# Nanobody variants against an RsmD family RNA methyltransferase

Target, an RsmD family RNA methyltransferase from Xanthomonadaceae: MSRPARPAPRGAEGQVRIVGGRWRNTKLAVPDLPGLRPSSDRVRETVFNWLMPRLPGARVLDLFAGAGALGLEAVSRGAAHATLIERDPGLVQRLREHVARLDAADQVQVLQEDALRWLERAPAAQASIVFVD

Starting nanobody, numbered sequentially along the chain: DVQLVESGGGLVQPGGSLRLSCAASGFTFNDALMGWFRQAPGKEREFIGSIIPPEDLTFYAVSEKGRFTISRDNSKNTLYLQMNSLRPEDTAVYYCAAQFIYSDDGRVYWGQGTLVTVSS

Here is the predicted structure of the unmutated complex.
Amino acid sequence: MSRPARPAPRGAEGQVRIVGGRWRNTKLAVPDLPGLRPSSDRVRETVFNWLMPRLPGARVLDLFAGAGALGLEAVSRGAAHATLIERDPGLVQRLREHVARLDAADQVQVLQEDALRWLERAPAAQASIVFVD
Amino acid sequence: DVQLVESGGGLVQPGGSLRLSCAASGFTFNDALMGWFRQAPGKEREFIGSIIPPEDLTFYAVSEKGRFTISRDNSKNTLYLQMNSLRPEDTAVYYCAAQFIYSDDGRVYWGQGTLVTVSS
Repeated sequence: MSRPARPAPRGAEGQVRIVGGRWRNTKLAVPDLPGLRPSSDRVRETVFNWLMPRLPGARVLDLFAGAGALGLEAVSRGAAHATLIERDPGLVQRLREHVARLDAADQVQVLQEDALRWLERAPAAQASIVFVD
Repeated sequence: DVQLVESGGGLVQPGGSLRLSCAASGFTFNDALMGWFRQAPGKEREFIGSIIPPEDLTFYAVSEKGRFTISRDNSKNTLYLQMNSLRPEDTAVYYCAAQFIYSDDGRVYWGQGTLVTVSS
């Protein structure tokens, strides 16, 4: 005797991808969280076209890292280091999983911090590119 | 159609502050990546920073936090660059730029530039 089919639940999780560089096409999950809105692939491509001359050797600070799309893209495209600041513990865990999957612990540091409080104590002179929301 | 007009440049002493404005017309402000570039004498044009619509996420290609701040006022169709703690090496022509996010041609629209001179 067959059961009635249930409609499949709609997925709540989106994704963005790393658009260029050595991690090109890596997928980054974007949880359905209030206030988390990933930039589109097209926006990130445009942004990094403007940044490209500055990326080799750059030290990047991503103050509101979210899904990591900006900071990870920068390292993929040749930045030497990125510091990703995120206050949400679930996003921090996911960012750390991405760093491990990409074998990137030498280049990417994830900090669970409030960005404004962290900036009061941190030497900003070490970063050459800063993403601010 | 698309116009970008910079203003606010001038002579300022080291350690001083200056606010540049870019009046934009001919497009919907949220359709474009907008930002600031500068060109010092004898150097290539250098990216300073940009603002991304609609949430106004900013990013900068400068080493010091808080020296330069980009903002916009959508009601006035105006992009701003606040520059503090100015140094002689900040002397340049400053340009406003726009690139439409969903355009396939990749064209960058430029203003005419405004000169900033930092000298004692």

All structures and outcomes here are computed, with each verdict resting on a score for the predicted interface rather than on an experiment.

Variant 1. With P53I in CDR2, the nanobody is predicted to bind more tightly, and this becomes the parent sequence. Neither side chain makes a lasting contact with the target, so the benefit may come from freeing the loop of a proline. Binder L57 gains packing against target L70, although binder D104 loses its salt bridge to target R42.

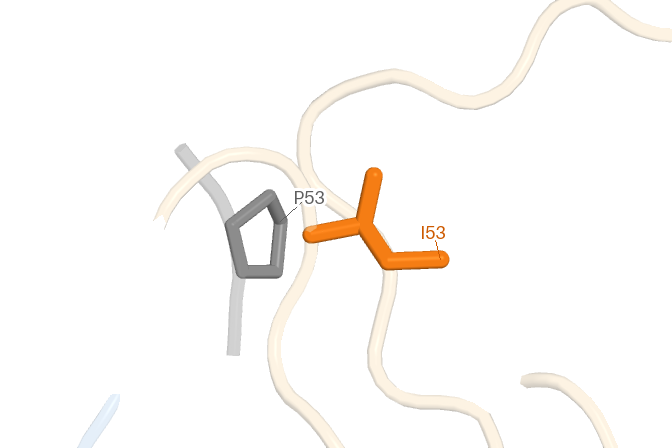
P53I, with the old side chain gray and the new one orange; target residues, blue in close-ups, are too distant to appear here. In every panel, a dashed line is a polar contact in that particular model; some don't hold up in repeat predictions, and the text doesn't count them.

Variant 2. The CDR3 swaps I101T and S103E are together inferior by the score. Both positions keep their backbone hydrogen bonds to target R42, but threonine gives up isoleucine's packing against target R42, V43 and T46. That lost nonpolar contact is a plausible cause, though the swaps are not separated.

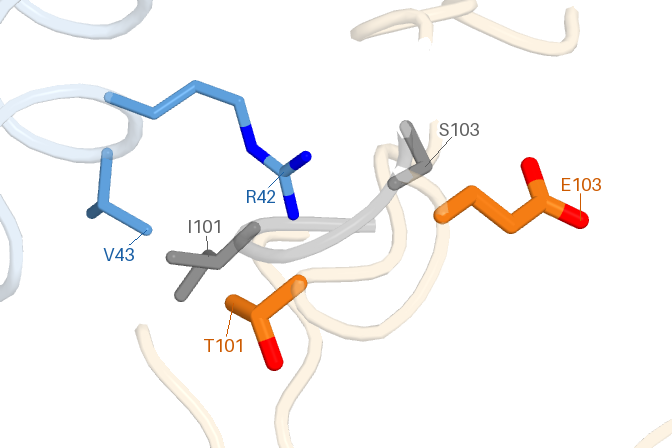
I101T and S103E beside target R42 and V43, with the old binder overlaid on the new pose.

Variant 3. G35Y in CDR1 makes the nanobody far less likely to bind, by the model. The glycine only grazes target W50, and with tyrosine the complex cannot be placed reliably. There is probably no room for a ring here.

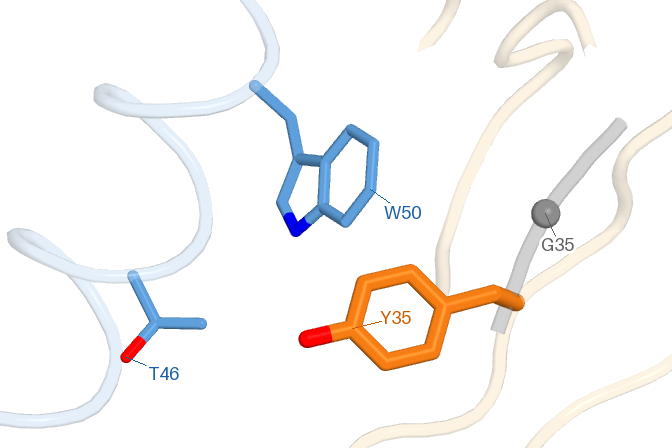
G35Y with target T46 and W50.

Variant 4. Combining S50Y and F59Y in CDR2 gives much weaker predicted binding. In the parent sequence, binder S50 rests against target W50, and binder F59 against target V47, L70 and F131. The variant has no trustworthy pose; crowding at position 50 or a hydroxyl in a nonpolar patch at 59 could be responsible.

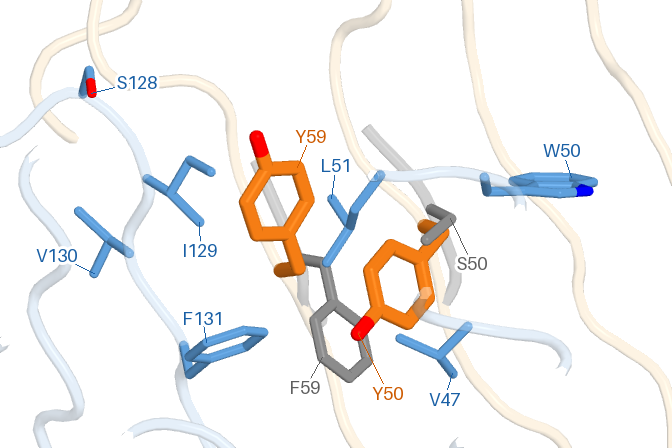
S50Y and F59Y among target residues including V47, W50, L51 and F131.

Variant 5. Combining I52V and P54S in CDR2 gives much tighter predicted binding, and both swaps enter the parent sequence. Valine keeps the contact with target V43 but no longer reaches V47, while position 54 has no stable contact either way. Binder E55 now hydrogen-bonds to target S39 and packs against S39 and V43. A smaller side chain, a freer backbone or both may let the loop settle.

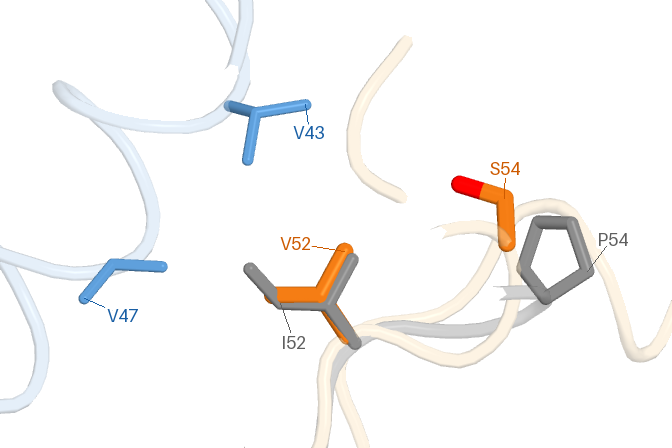
I52V and P54S with target V43 and V47.

Variant 6. L57S in CDR2 leaves the nanobody less likely to bind, by the model. Leucine lies against target L70 and D133, whereas serine offers only a hydrogen bond to D133. The polar bond apparently does not repay the lost packing.

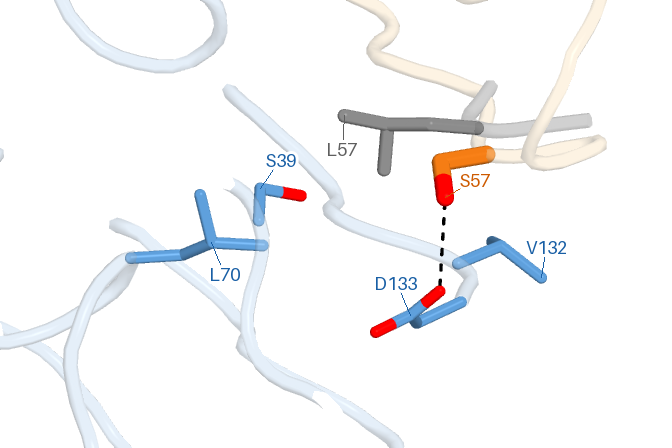
L57S with target S39, L70, V132 and D133.

Variant 7. G35S in CDR1 with I101Y in CDR3 is far inferior by the score. Serine finds no consistent partner, and tyrosine keeps the backbone bond to target R42 but stops packing against it. Binder S50 also loses contact with target W50, and binder E55 its hydrogen bond to target S39. Either enlargement might disturb the fit.

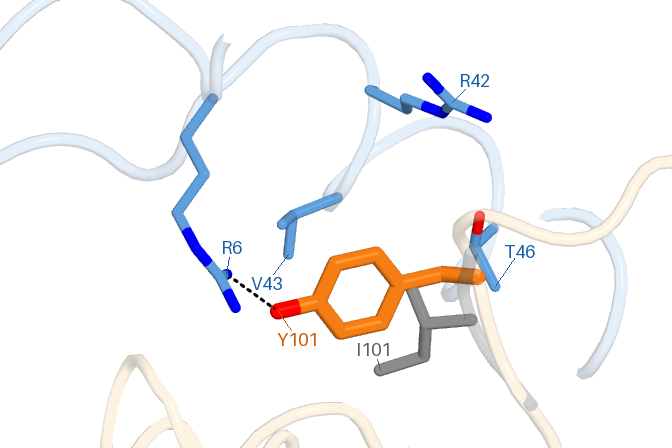
I101Y with target R6, R42, V43 and T46.

Variant 8. Carrying L33P in CDR1 and Y102E in CDR3, the nanobody is predicted to bind much more weakly. Proline retains target T46 but loses W50, and glutamate drops tyrosine's contact with target R42 despite its complementary charge. Either loss of packing could matter.

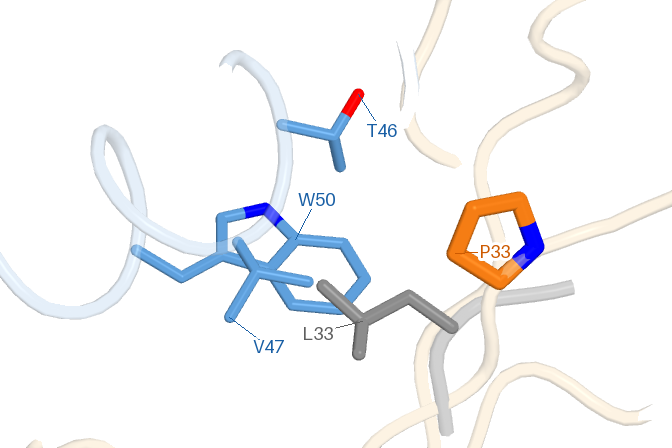
L33P with target T46, V47 and W50.

Variant 9. The single CDR3 swap I101W makes binding far less likely, by the model. Tryptophan meets target R42, V43 and T46 just as isoleucine does, so the local contacts do not explain the drop. Its bulk may act indirectly, since hydrogen bonds from binder E55 to target S39 and binder V62 to target S128 disappear.

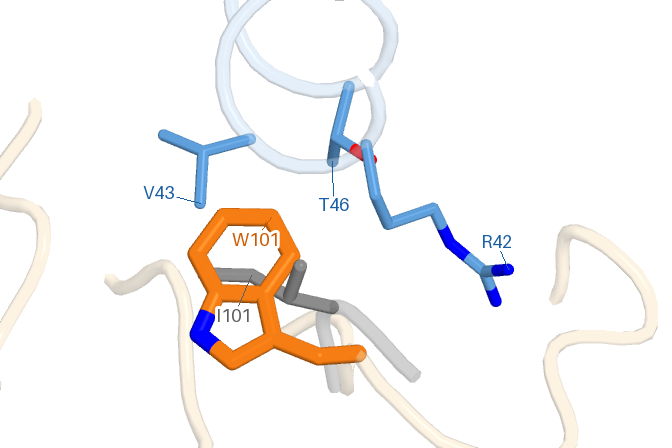
I101W with target R42, V43 and T46.

Variant 10. Pairing G35A in CDR1 with Y102R in CDR3 is markedly inferior by the score. Alanine makes fuller contact with target W50, but arginine loses tyrosine's packing against target R42, and binder E55 parts from target S39 and V43. The losses seem to outweigh the gain, though neither swap is isolated.

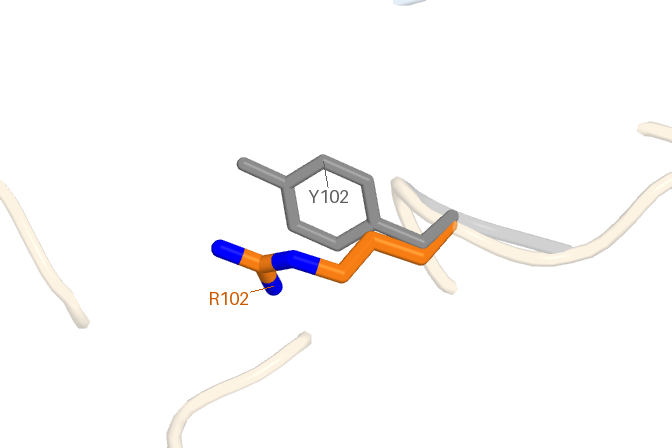
Y102R, with the old binder overlaid on the new pose and no target residue near enough to draw.

Variant 11. S103D and V108L in CDR3 leave predicted binding about the same and are not carried forward. Position 103 still bonds to target R42 through its backbone, which may explain its tolerance. Leucine packs against target W50 where valine only brushes it, with no evident net benefit.

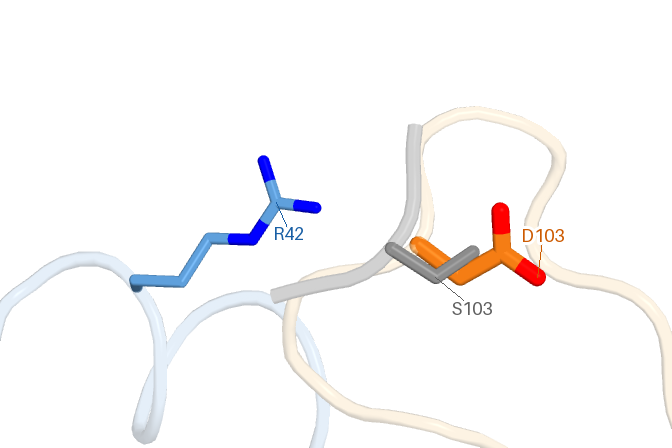
S103D beside target R42.

Variant 12. D56G in CDR2 with F100L in CDR3 is superior by the score, and both join the parent sequence. Aspartate skims target V132 and D133, glycine only V132, and position 100 has no persistent contact before or after. Binder L33 regains target V47. Removing a negative charge near target D133 might help, but the credit cannot be assigned.

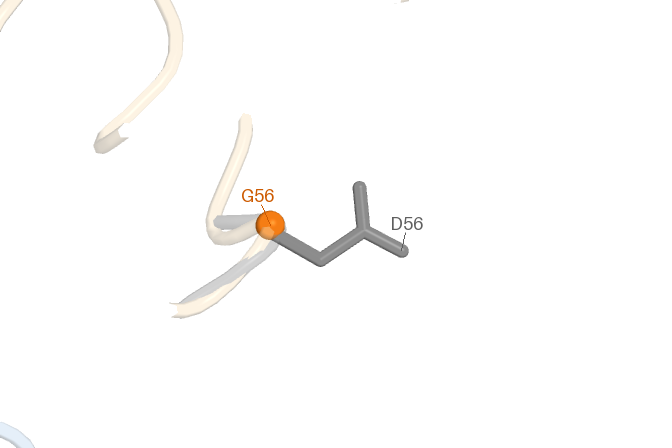
D56G, with no target residue near enough to draw.

Variant 13. M34I in CDR1 is about level by the score, so the parent sequence keeps methionine. Both residues make only glancing contact with target W50, suggesting that this position contributes little directly.

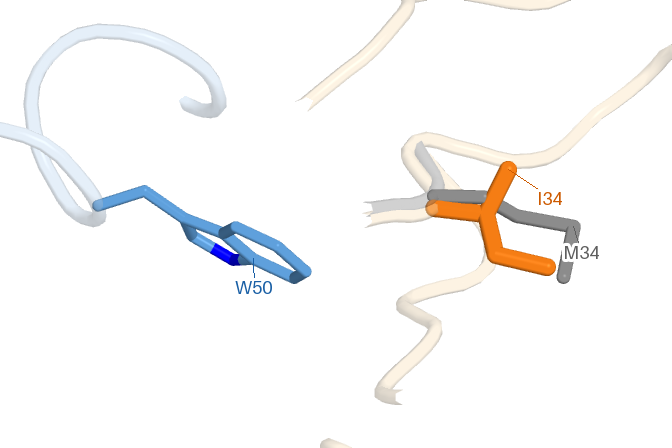
M34I beside target W50.

Variant 14. With L33N in CDR1, the nanobody is predicted to bind more weakly. Leucine sits against T46, V47 and W50 on the target helix, while asparagine hardly reaches them. A polar amide appears a poor match for this largely nonpolar surface.

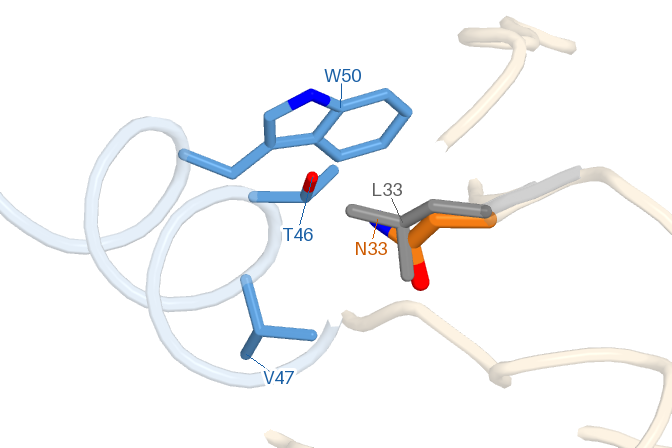
L33N with target T46, V47 and W50.

Variant 15. L57F in CDR2 plus D104W in CDR3 makes binding less likely, by the model. Phenylalanine keeps target D133 but loses L70, and tryptophan reduces the parent sequence's salt bridge with target R42 to a faint touch. Poorer shape, lost charge pairing or both may account for it.

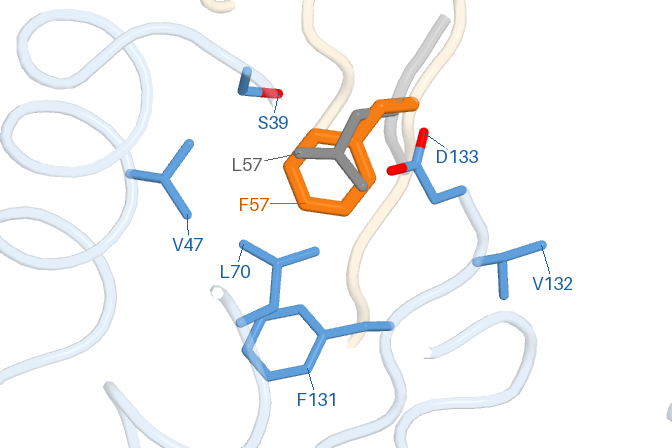
L57F among target residues including L70, F131, V132 and D133.

Variant 16. L33I in CDR1 and Y102R in CDR3 together weaken predicted binding greatly. Isoleucine trades target V47 for V43, and arginine again fails to hold target R42, perhaps through like-charge repulsion. The pose shifts, and binder E55 separates from target S39.

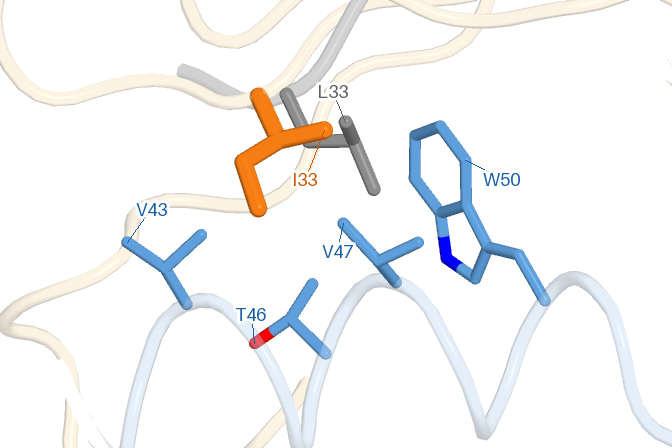
L33I with target V43, T46, V47 and W50.

Variant 17. V52I in CDR2 with V108I in CDR3 is inferior by the score. Binder I52 adds target V47 to its contact with V43, and binder I108 packs more fully against target W50. These gains do not explain the result, though it agrees with variant 5 in hinting that valine fits position 52 better.

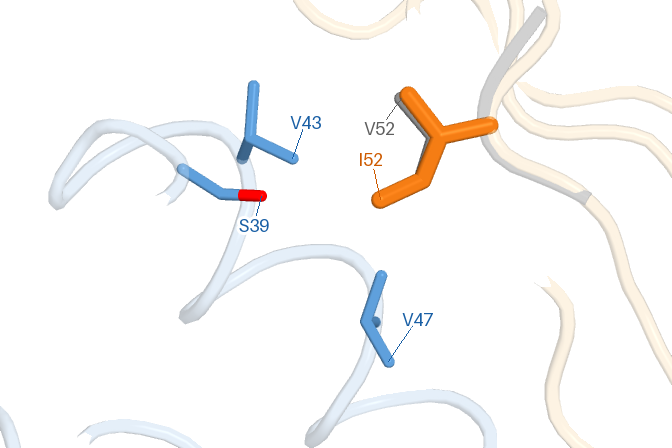
V52I with target S39, V43 and V47.

Variant 18. The CDR2 swaps V52H and F59Y leave the nanobody much less likely to bind, by the model. Histidine still meets target V43, and tyrosine exchanges target L51 for L70. Hydrogen bonds from binder E55 to target S39 and binder Q99 to target W50 are lost. Both swaps add size and polarity against nonpolar residues, which may unsettle the interface.

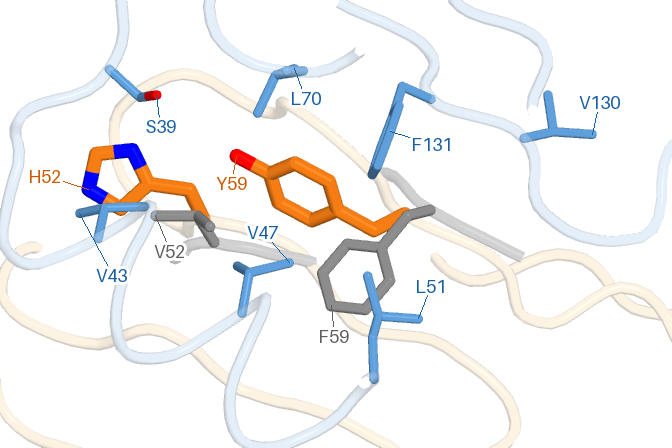
V52H and F59Y among target residues including V43, V47, L51, L70 and F131.

The best design overall is variant 12, which carries I52V, P53I, P54S, D56G and F100L and is predicted to bind far more tightly than the starting nanobody.

Its sequence: DVQLVESGGGLVQPGGSLRLSCAASGFTFNDALMGWFRQAPGKEREFIGSIVISEGLTFYAVSEKGRFTISRDNSKNTLYLQMNSLRPEDTAVYYCAAQLIYSDDGRVYWGQGTLVTVSS

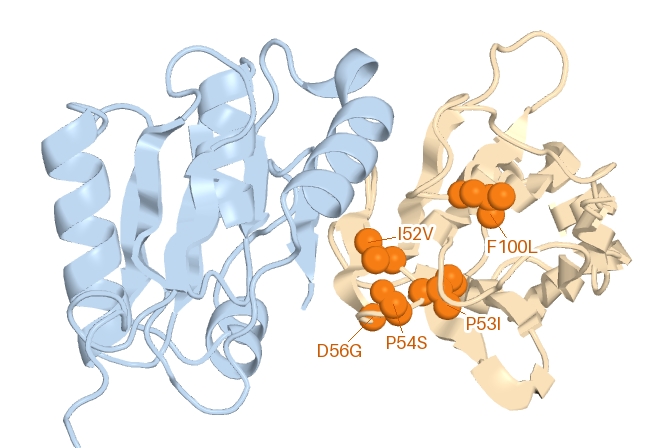
The whole final complex, with the target pale blue, the binder pale orange and side chains that differ from the start as orange spheres.

The predictions favor a binder that covers the target's helical face from V43 to L51 with closely fitted, mostly nonpolar side chains. On the binder, that means leucine at 33, compact valine at 52, phenylalanine at 59 and isoleucine at 101, with L57 reaching target L70. Binder F37, F47, S50 and Q99 gather around target W50, while binder T58 and Y60 pair backbone to backbone with the target strand at V132 and V130.

The favored polar contacts center on target S39 and R42. Binder E55 hydrogen-bonds to S39, a bond missing from many of the poorest variants. R42 takes packing from binder Y102, a salt bridge from D104 and backbone bonds from positions 101 and 103. The model also prefers the CDR2 loop without its prolines, although only the swap at 53 is tested alone.

Single swaps argue against large aromatics at binder positions 35 and 101 and small polar residues at 33 and 57. Paired swaps argue, less directly, for keeping G35 and Y102 and avoiding tyrosine at 59. Extra packing against target W50 from position 35 or 108 never comes with a predicted gain, so fit appears to matter more than added contact.